User: The target is a DUF4145 domain-containing protein from Lactobacillales: MGLDEIAGVGYRKSIEFLIKSYVIREHPDKKDQVESMFLGNVIKDDLTDIPRVQSLAQAAVWIGNDETHFTRIHDDKDIRDMKSFLEAAALFISANLKADEAAEFTASPES

The starting minibinder is: SDEDFEELKRLMDKLDDILEKFNEKSKDLEDIIKVILIVPDMIEAVEEAVEDGNVDDAIEELKEFLEDFEDALKDGPDNVVKFTKKRKRKNLQ

How does it sit on the target?

Reply: It uses two helices. The first runs past target Leu3, Ile6, Lys13 and Phe17. The second lays Leu29, Ile33, Ile36, Leu37 and Ile43 across the target's helices, while its Asp41 and Glu44 form salt bridges with target Lys83. All structures and effects here come from comparing computed models, not from measurements.

User: Is it true that Asp16Met+Leu29Met would leave binding unaffected?

Reply: No, predicted binding rises. Binder Met16 gives up aspartate's salt bridge with target Lys13 but stays against that residue and reaches Gly10. Binder Met29 keeps leucine's contacts with target Ser21, Tyr22, Arg25 and Leu97 and adds Leu18, while binder Ile36 picks up target Leu86. Flexible nonpolar chains may fit these surfaces better, though neither substitution can be credited alone. This mutant becomes the current lead.

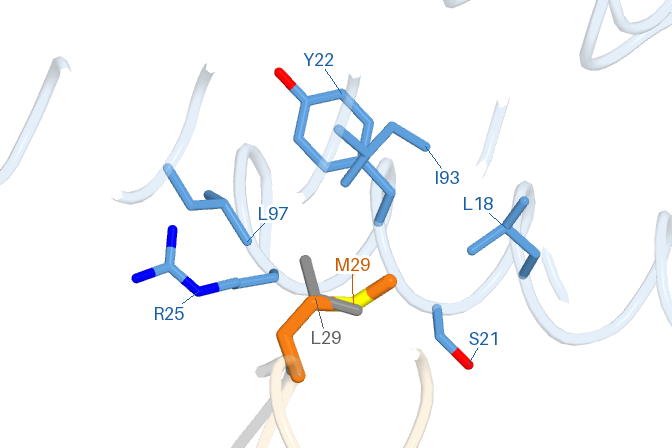
Leu29Met is shown near target Leu18, Tyr22 and Leu97, with the old side chain gray, the new one orange and target residues blue. Here and below, any dashes link polar atoms that lie close in one sampled model; a bond that most other predictions lack is treated as absent in the text.

User: In your opinion, does Pro40Ala push affinity up or down?

Reply: Up, in the prediction. Alanine keeps target Tyr11 and Lys83 but loses Leu86, and binder Ile36 loses target Ser14 and Leu86. In exchange, binder Glu30 hydrogen-bonds to target Ser94, and a backbone hydrogen bond links binder Glu44 with target Tyr11. Proline distorts helices, so removing it plausibly lets the second helix settle better. Ala40 joins the current lead.

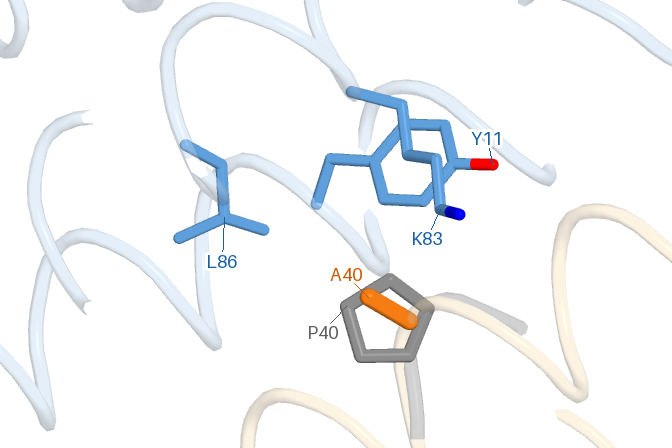
Pro40Ala is shown with target Tyr11, Lys83 and Leu86.

User: After Met16Arg+Ile33Tyr, how well does this binder bind?

Reply: Probably less well than before, the models suggest. Binder Arg16 loses target Gly10 and puts a positive charge beside Lys13. Binder Tyr33 hydrogen-bonds to target Ser94 but abandons isoleucine's nonpolar contacts with Ala90 and Ile93. Either change could be responsible, and neither is kept.

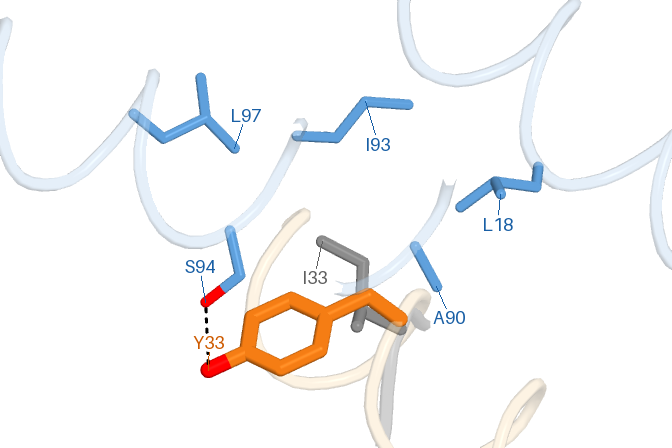
Ile33Tyr is shown with target Ala90, Ile93 and Ser94.

User: What's Ala40Gln+Ile43Val likely to do to binding?

Reply: It is predicted to diminish it. Binder Gln40 leaves target Lys83, reaches Leu86 and hydrogen-bonds to Ser14. The shorter Val43 loses target Gly10, and the backbone hydrogen bond between binder Glu44 and target Tyr11 disappears. Burying an amide or loosening the fit at position 43 may outweigh the new contacts. The current lead stands.

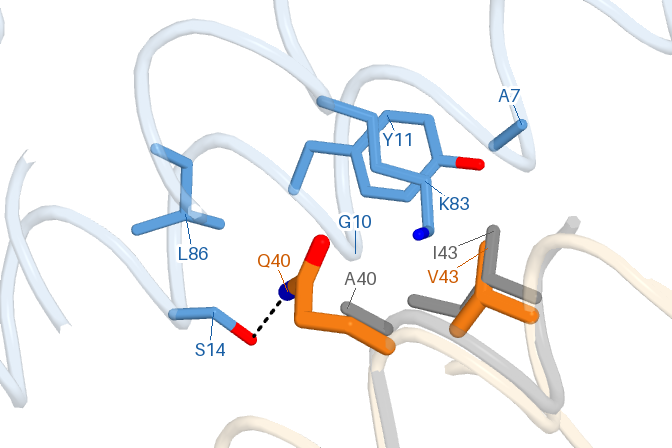
Ala40Gln+Ile43Val is shown with target Gly10, Tyr11, Ser14 and Lys83.

User: Does Asp41Phe+Glu51Arg disrupt association with the target?

Reply: No, modelled association is essentially unaffected. Binder Phe41 only grazes target Lys83, losing aspartate's salt bridge but also its proximity to the like-charged target Glu87. Binder Arg51 replaces a repulsion from target Asp4 with a salt bridge, yet sits near target Arg80. These trades may cancel, and the mutant is not kept.

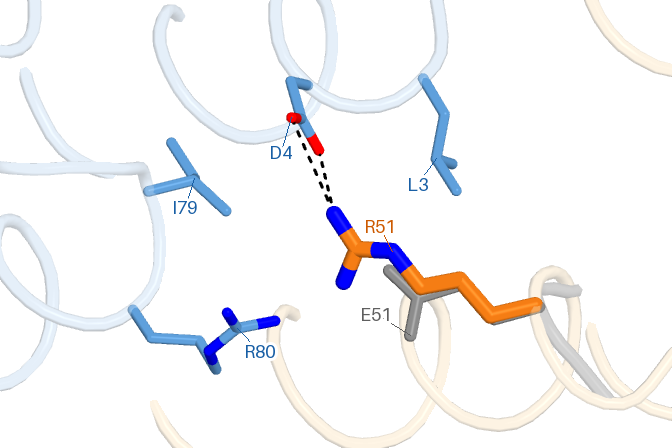
Glu51Arg is shown with target Asp4 and Arg80.

User: Would Glu30Tyr leave binding unaffected?

Reply: Yes, predicted binding is essentially unchanged. Glutamate's hydrogen bond to target Ser94 goes. Tyrosine lies along target Ser94, Leu97, Lys98 and Glu101, hydrogen-bonding to Glu101 and the backbone of Leu97 and Lys98. The contacts don't explain why this brings no gain. Glu30 stays.

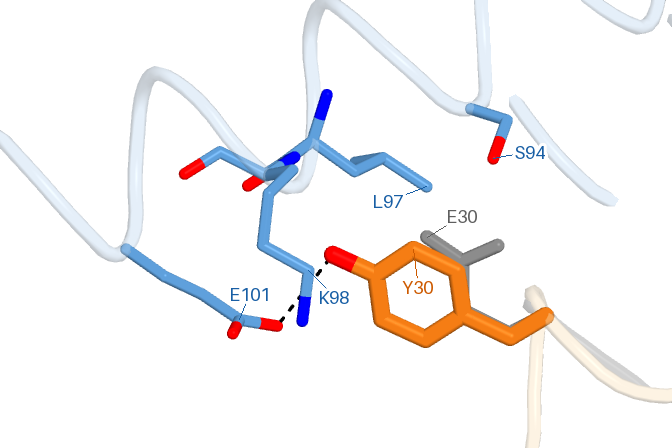
Glu30Tyr is shown with target Ser94, Leu97, Lys98 and Glu101.

User: Does Val50Leu+Glu51Leu move affinity up or down?

Reply: Neither direction, it seems from the models. Binder Leu50 touches target Leu3 as valine does. Binder Leu51 joins it and removes a negative charge near target Asp4, but binder Phe5 loses its hold on Leu3. Contact may simply be redistributed, and the current lead is unchanged.

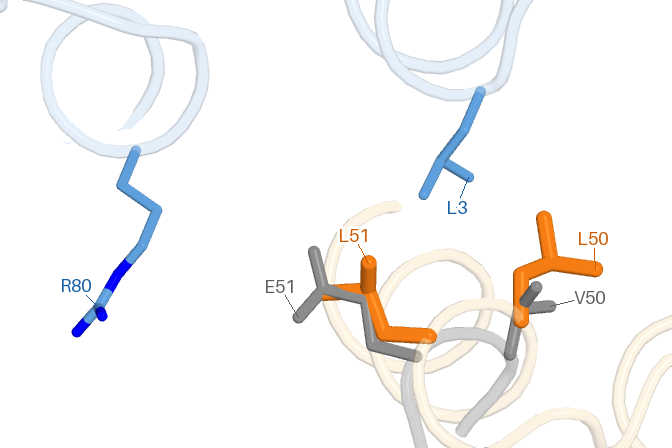
Val50Leu+Glu51Leu is shown with target Leu3 and Arg80.

User: How well does the binder bind after Ile43Lys+Glu51Arg?

Reply: Less well than before, by prediction. Binder Lys43 keeps target Gly10 and Tyr11 but loses Ala7, and binder Ala40 loses target Tyr11. Binder Arg51 again pairs with target Asp4 near Arg80. Since Arg51 also appears in a neutral mutant, the likelier cause is lysine's charge in a nonpolar site, though it is not tested alone. Neither is kept.

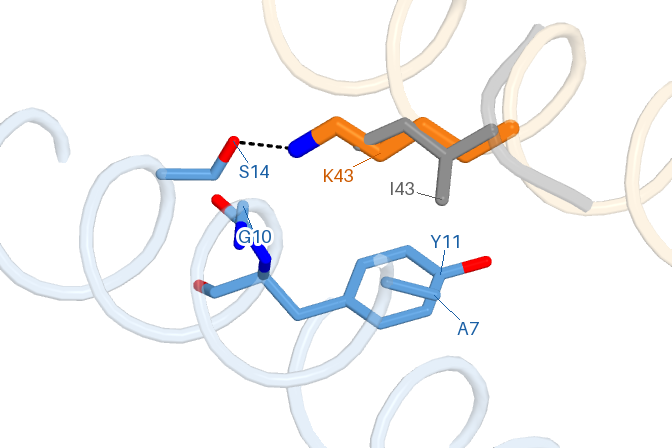
Ile43Lys is shown with target Ala7, Gly10 and Tyr11.

User: What's Phe5Tyr+Glu47Gln likely to do?

Reply: Likely nothing to predicted binding. Both positions keep touching target Leu3, and binder Tyr5 adds target Gly2. Binder Gln47 sheds the negative charge near target Asp4, meets Ala7 and hydrogen-bonds to Tyr11. These look helpful, so the contacts leave the result unexplained. The current lead stays.

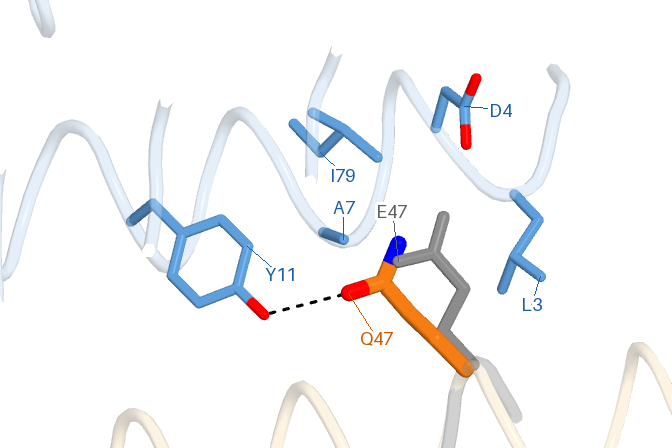
Glu47Gln is shown with target Leu3, Asp4, Ala7 and Tyr11.

User: Does Leu37Ile disrupt the association?

Reply: No, computed association is about the same. Isoleucine loses target Glu87 but still rests against Ala90 and Leu91, which may be the part of the contact that matters. Binder Leu37 is retained.

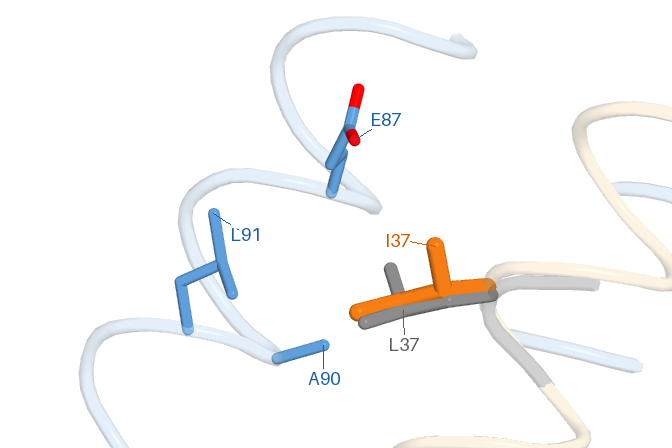
Leu37Ile is shown with target Glu87, Ala90 and Leu91.

User: Is it true that Ile33Glu+Glu51Asp would leave binding unaffected?

Reply: No, binding is expected to drop. Binder Glu33 keeps target Ala90, Ile93 and Ser94 and hydrogen-bonds to the Ser94 backbone, while binder Glu30 loses its bond to that serine. Binder Asp51 only brushes target Leu3 and Arg80. Position 51 tolerates other changes, so a carboxylate on the largely nonpolar patch facing position 33 is the likelier cost. The mutant is set aside.

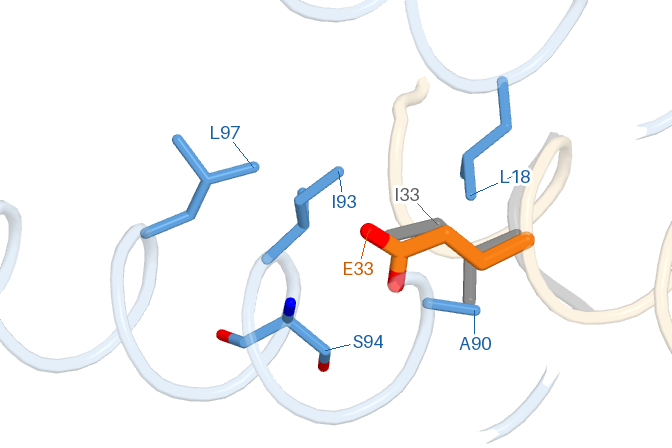
Ile33Glu is shown with target Ala90, Ile93 and Ser94.

User: Would you say Glu30Thr pushes affinity up or down?

Reply: Neither direction, as modelled. Threonine loses the hydrogen bond to target Ser94 and makes no lasting contact with the target, which suggests that bond is dispensable. The current lead keeps Glu30.

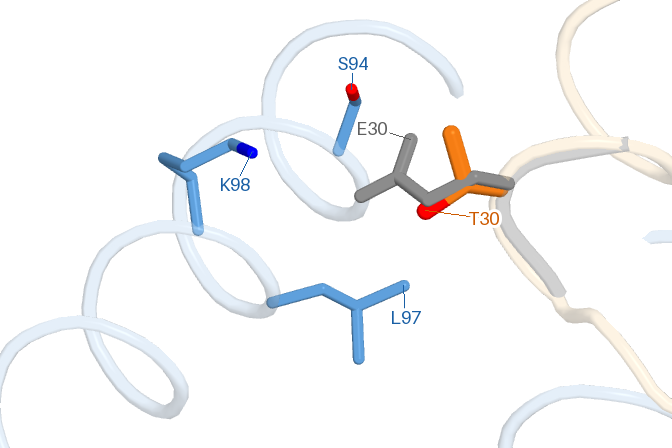
Glu30Thr is shown with target Ser94, Leu97 and Lys98.

User: After Asn23Val+Glu47Tyr, how well does it bind?

Reply: Probably better than before, according to the prediction. Binder Val23 stays against target Phe17 but loses asparagine's hydrogen bond to Ser21. Binder Tyr47 keeps target Leu3, reaches Ile79 and hydrogen-bonds to Asp4, where glutamate presents a like charge. Binder Glu51 is also no longer close to Asp4, and binder Met12 gains target Gly10.

Less repulsion and broader nonpolar contact plausibly help, though the two substitutions' shares are unknown. This mutant becomes the current lead.

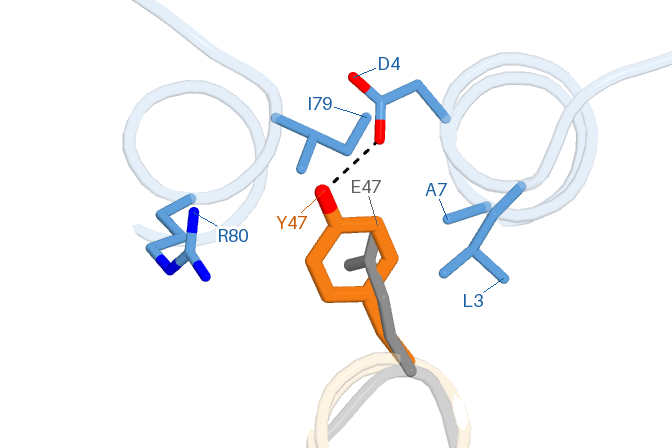
Glu47Tyr is shown with target Leu3, Asp4 and Ile79.

User: What's Lys9Gln likely to do to binding?

Reply: Likely nothing, the models indicate. On the first helix, glutamine lies against target Met1 and Ile6 just as lysine does, so the charge appears unimportant. Binder Lys9 stays.

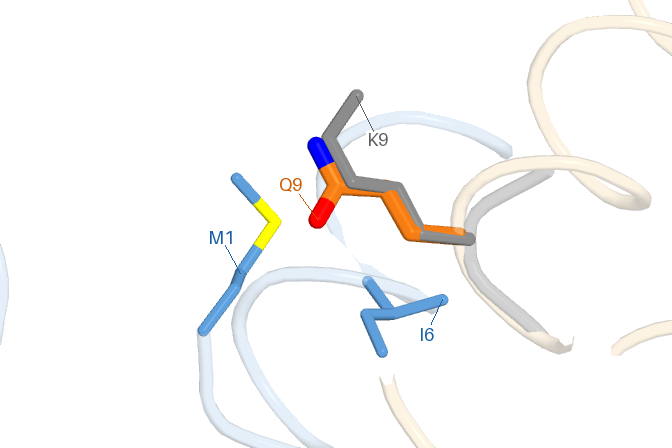
Lys9Gln is shown with target Met1 and Ile6.

User: Does Glu30Tyr disrupt association when made in the current lead?

Reply: No, predicted association is again unaffected. Tyrosine trades the hydrogen bond with target Ser94 for bonds to target Glu101 and the Lys98 backbone, while still touching Ser94 and Leu97. Together with the threonine result, this suggests a permissive position. The substitution is not kept.

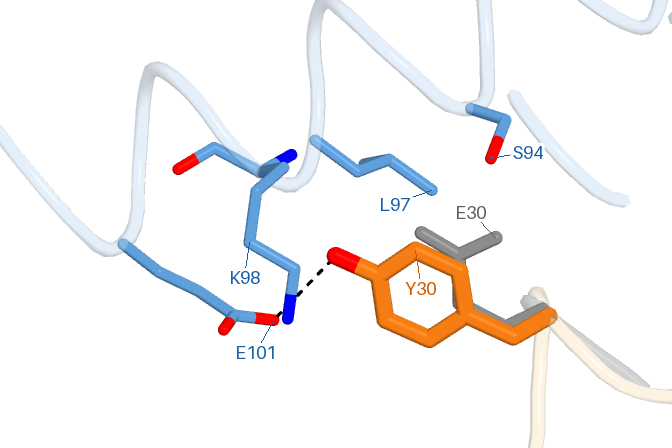
Glu30Tyr is shown beside target Ser94, Leu97, Lys98 and Glu101.

User: Would Ile32His+Ala40Ile leave binding unaffected?

Reply: Yes, essentially unaffected in the models. Binder His32 turns a simple contact with target Ser21 into a hydrogen bond. Binder Ile40 extends beyond target Lys83 to Tyr11, Leu86 and Glu87, and binder Met29 regains target Leu18. Unless the substitutions offset each other, position 40 has room for bulk, so alanine's benefit probably reflects proline's removal more than small size. Neither is carried forward.

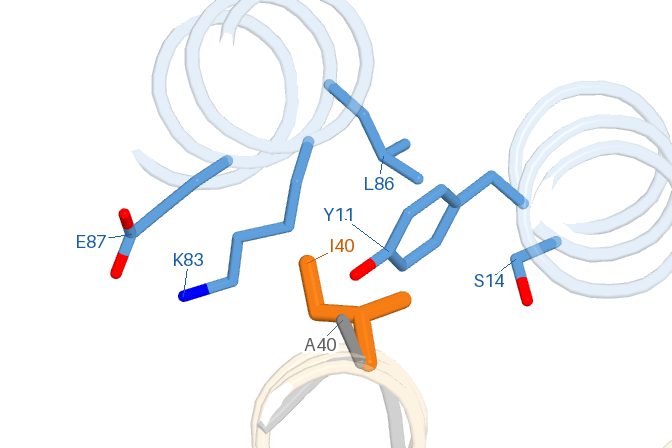
Ala40Ile is shown with target Tyr11, Lys83, Leu86 and Glu87.

User: Which design comes out best overall?

Reply: The one carrying Asp16Met+Asn23Val+Leu29Met+Pro40Ala+Glu47Tyr, which has a confidently modelled interface and is predicted to bind far better than the start: SDEDFEELKRLMDKLMDILEKFVEKSKDMEDIIKVILIVADMIEAVYEAVEDGNVDDAIEELKEFLEDFEDALKDGPDNVVKFTKKRKRKNLQ

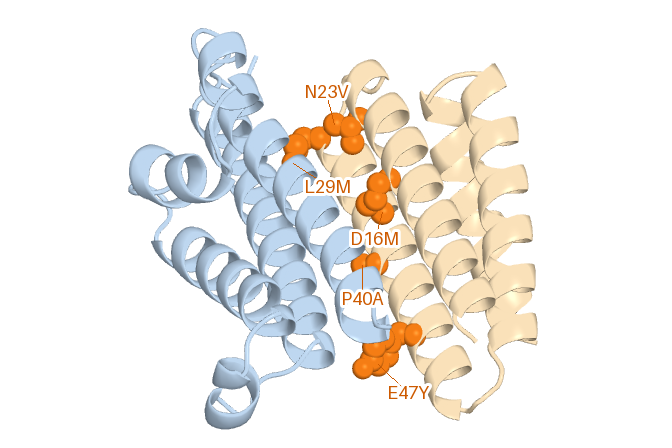
The whole complex is shown with the target pale blue, the binder pale orange and side chains that differ from the start as orange spheres.

User: What does this target want from a binder?

Reply: The predictions favor a largely nonpolar face on two helices. On the binder's first helix, that means Met16 by target Gly10 and Lys13, with Leu19 and Val23 against target Phe17. On the second, it means flexible Met29 by target Tyr22 and Leu97, aliphatic residues at 33 and 37 around target Ala90, Ile36 against target Phe17, and Ile43 over target Ala7, Gly10 and Tyr11.

They also favor alanine at binder position 40, where isoleucine seems tolerated, and tyrosine at 47, which offers a ring to target Leu3 and Ile79 and a hydrogen bond to Asp4. Binder Glu44 pairs with target Lys83, though its importance is untested, while binder positions 9, 30 and 51 appear forgiving.

The predictions argue against proline at binder position 40. With less certainty, because these come from paired substitutions, they also disfavor charge at 33 or 43, tyrosine at 33, arginine at 16, glutamine at 40 and a shorter side chain at 43.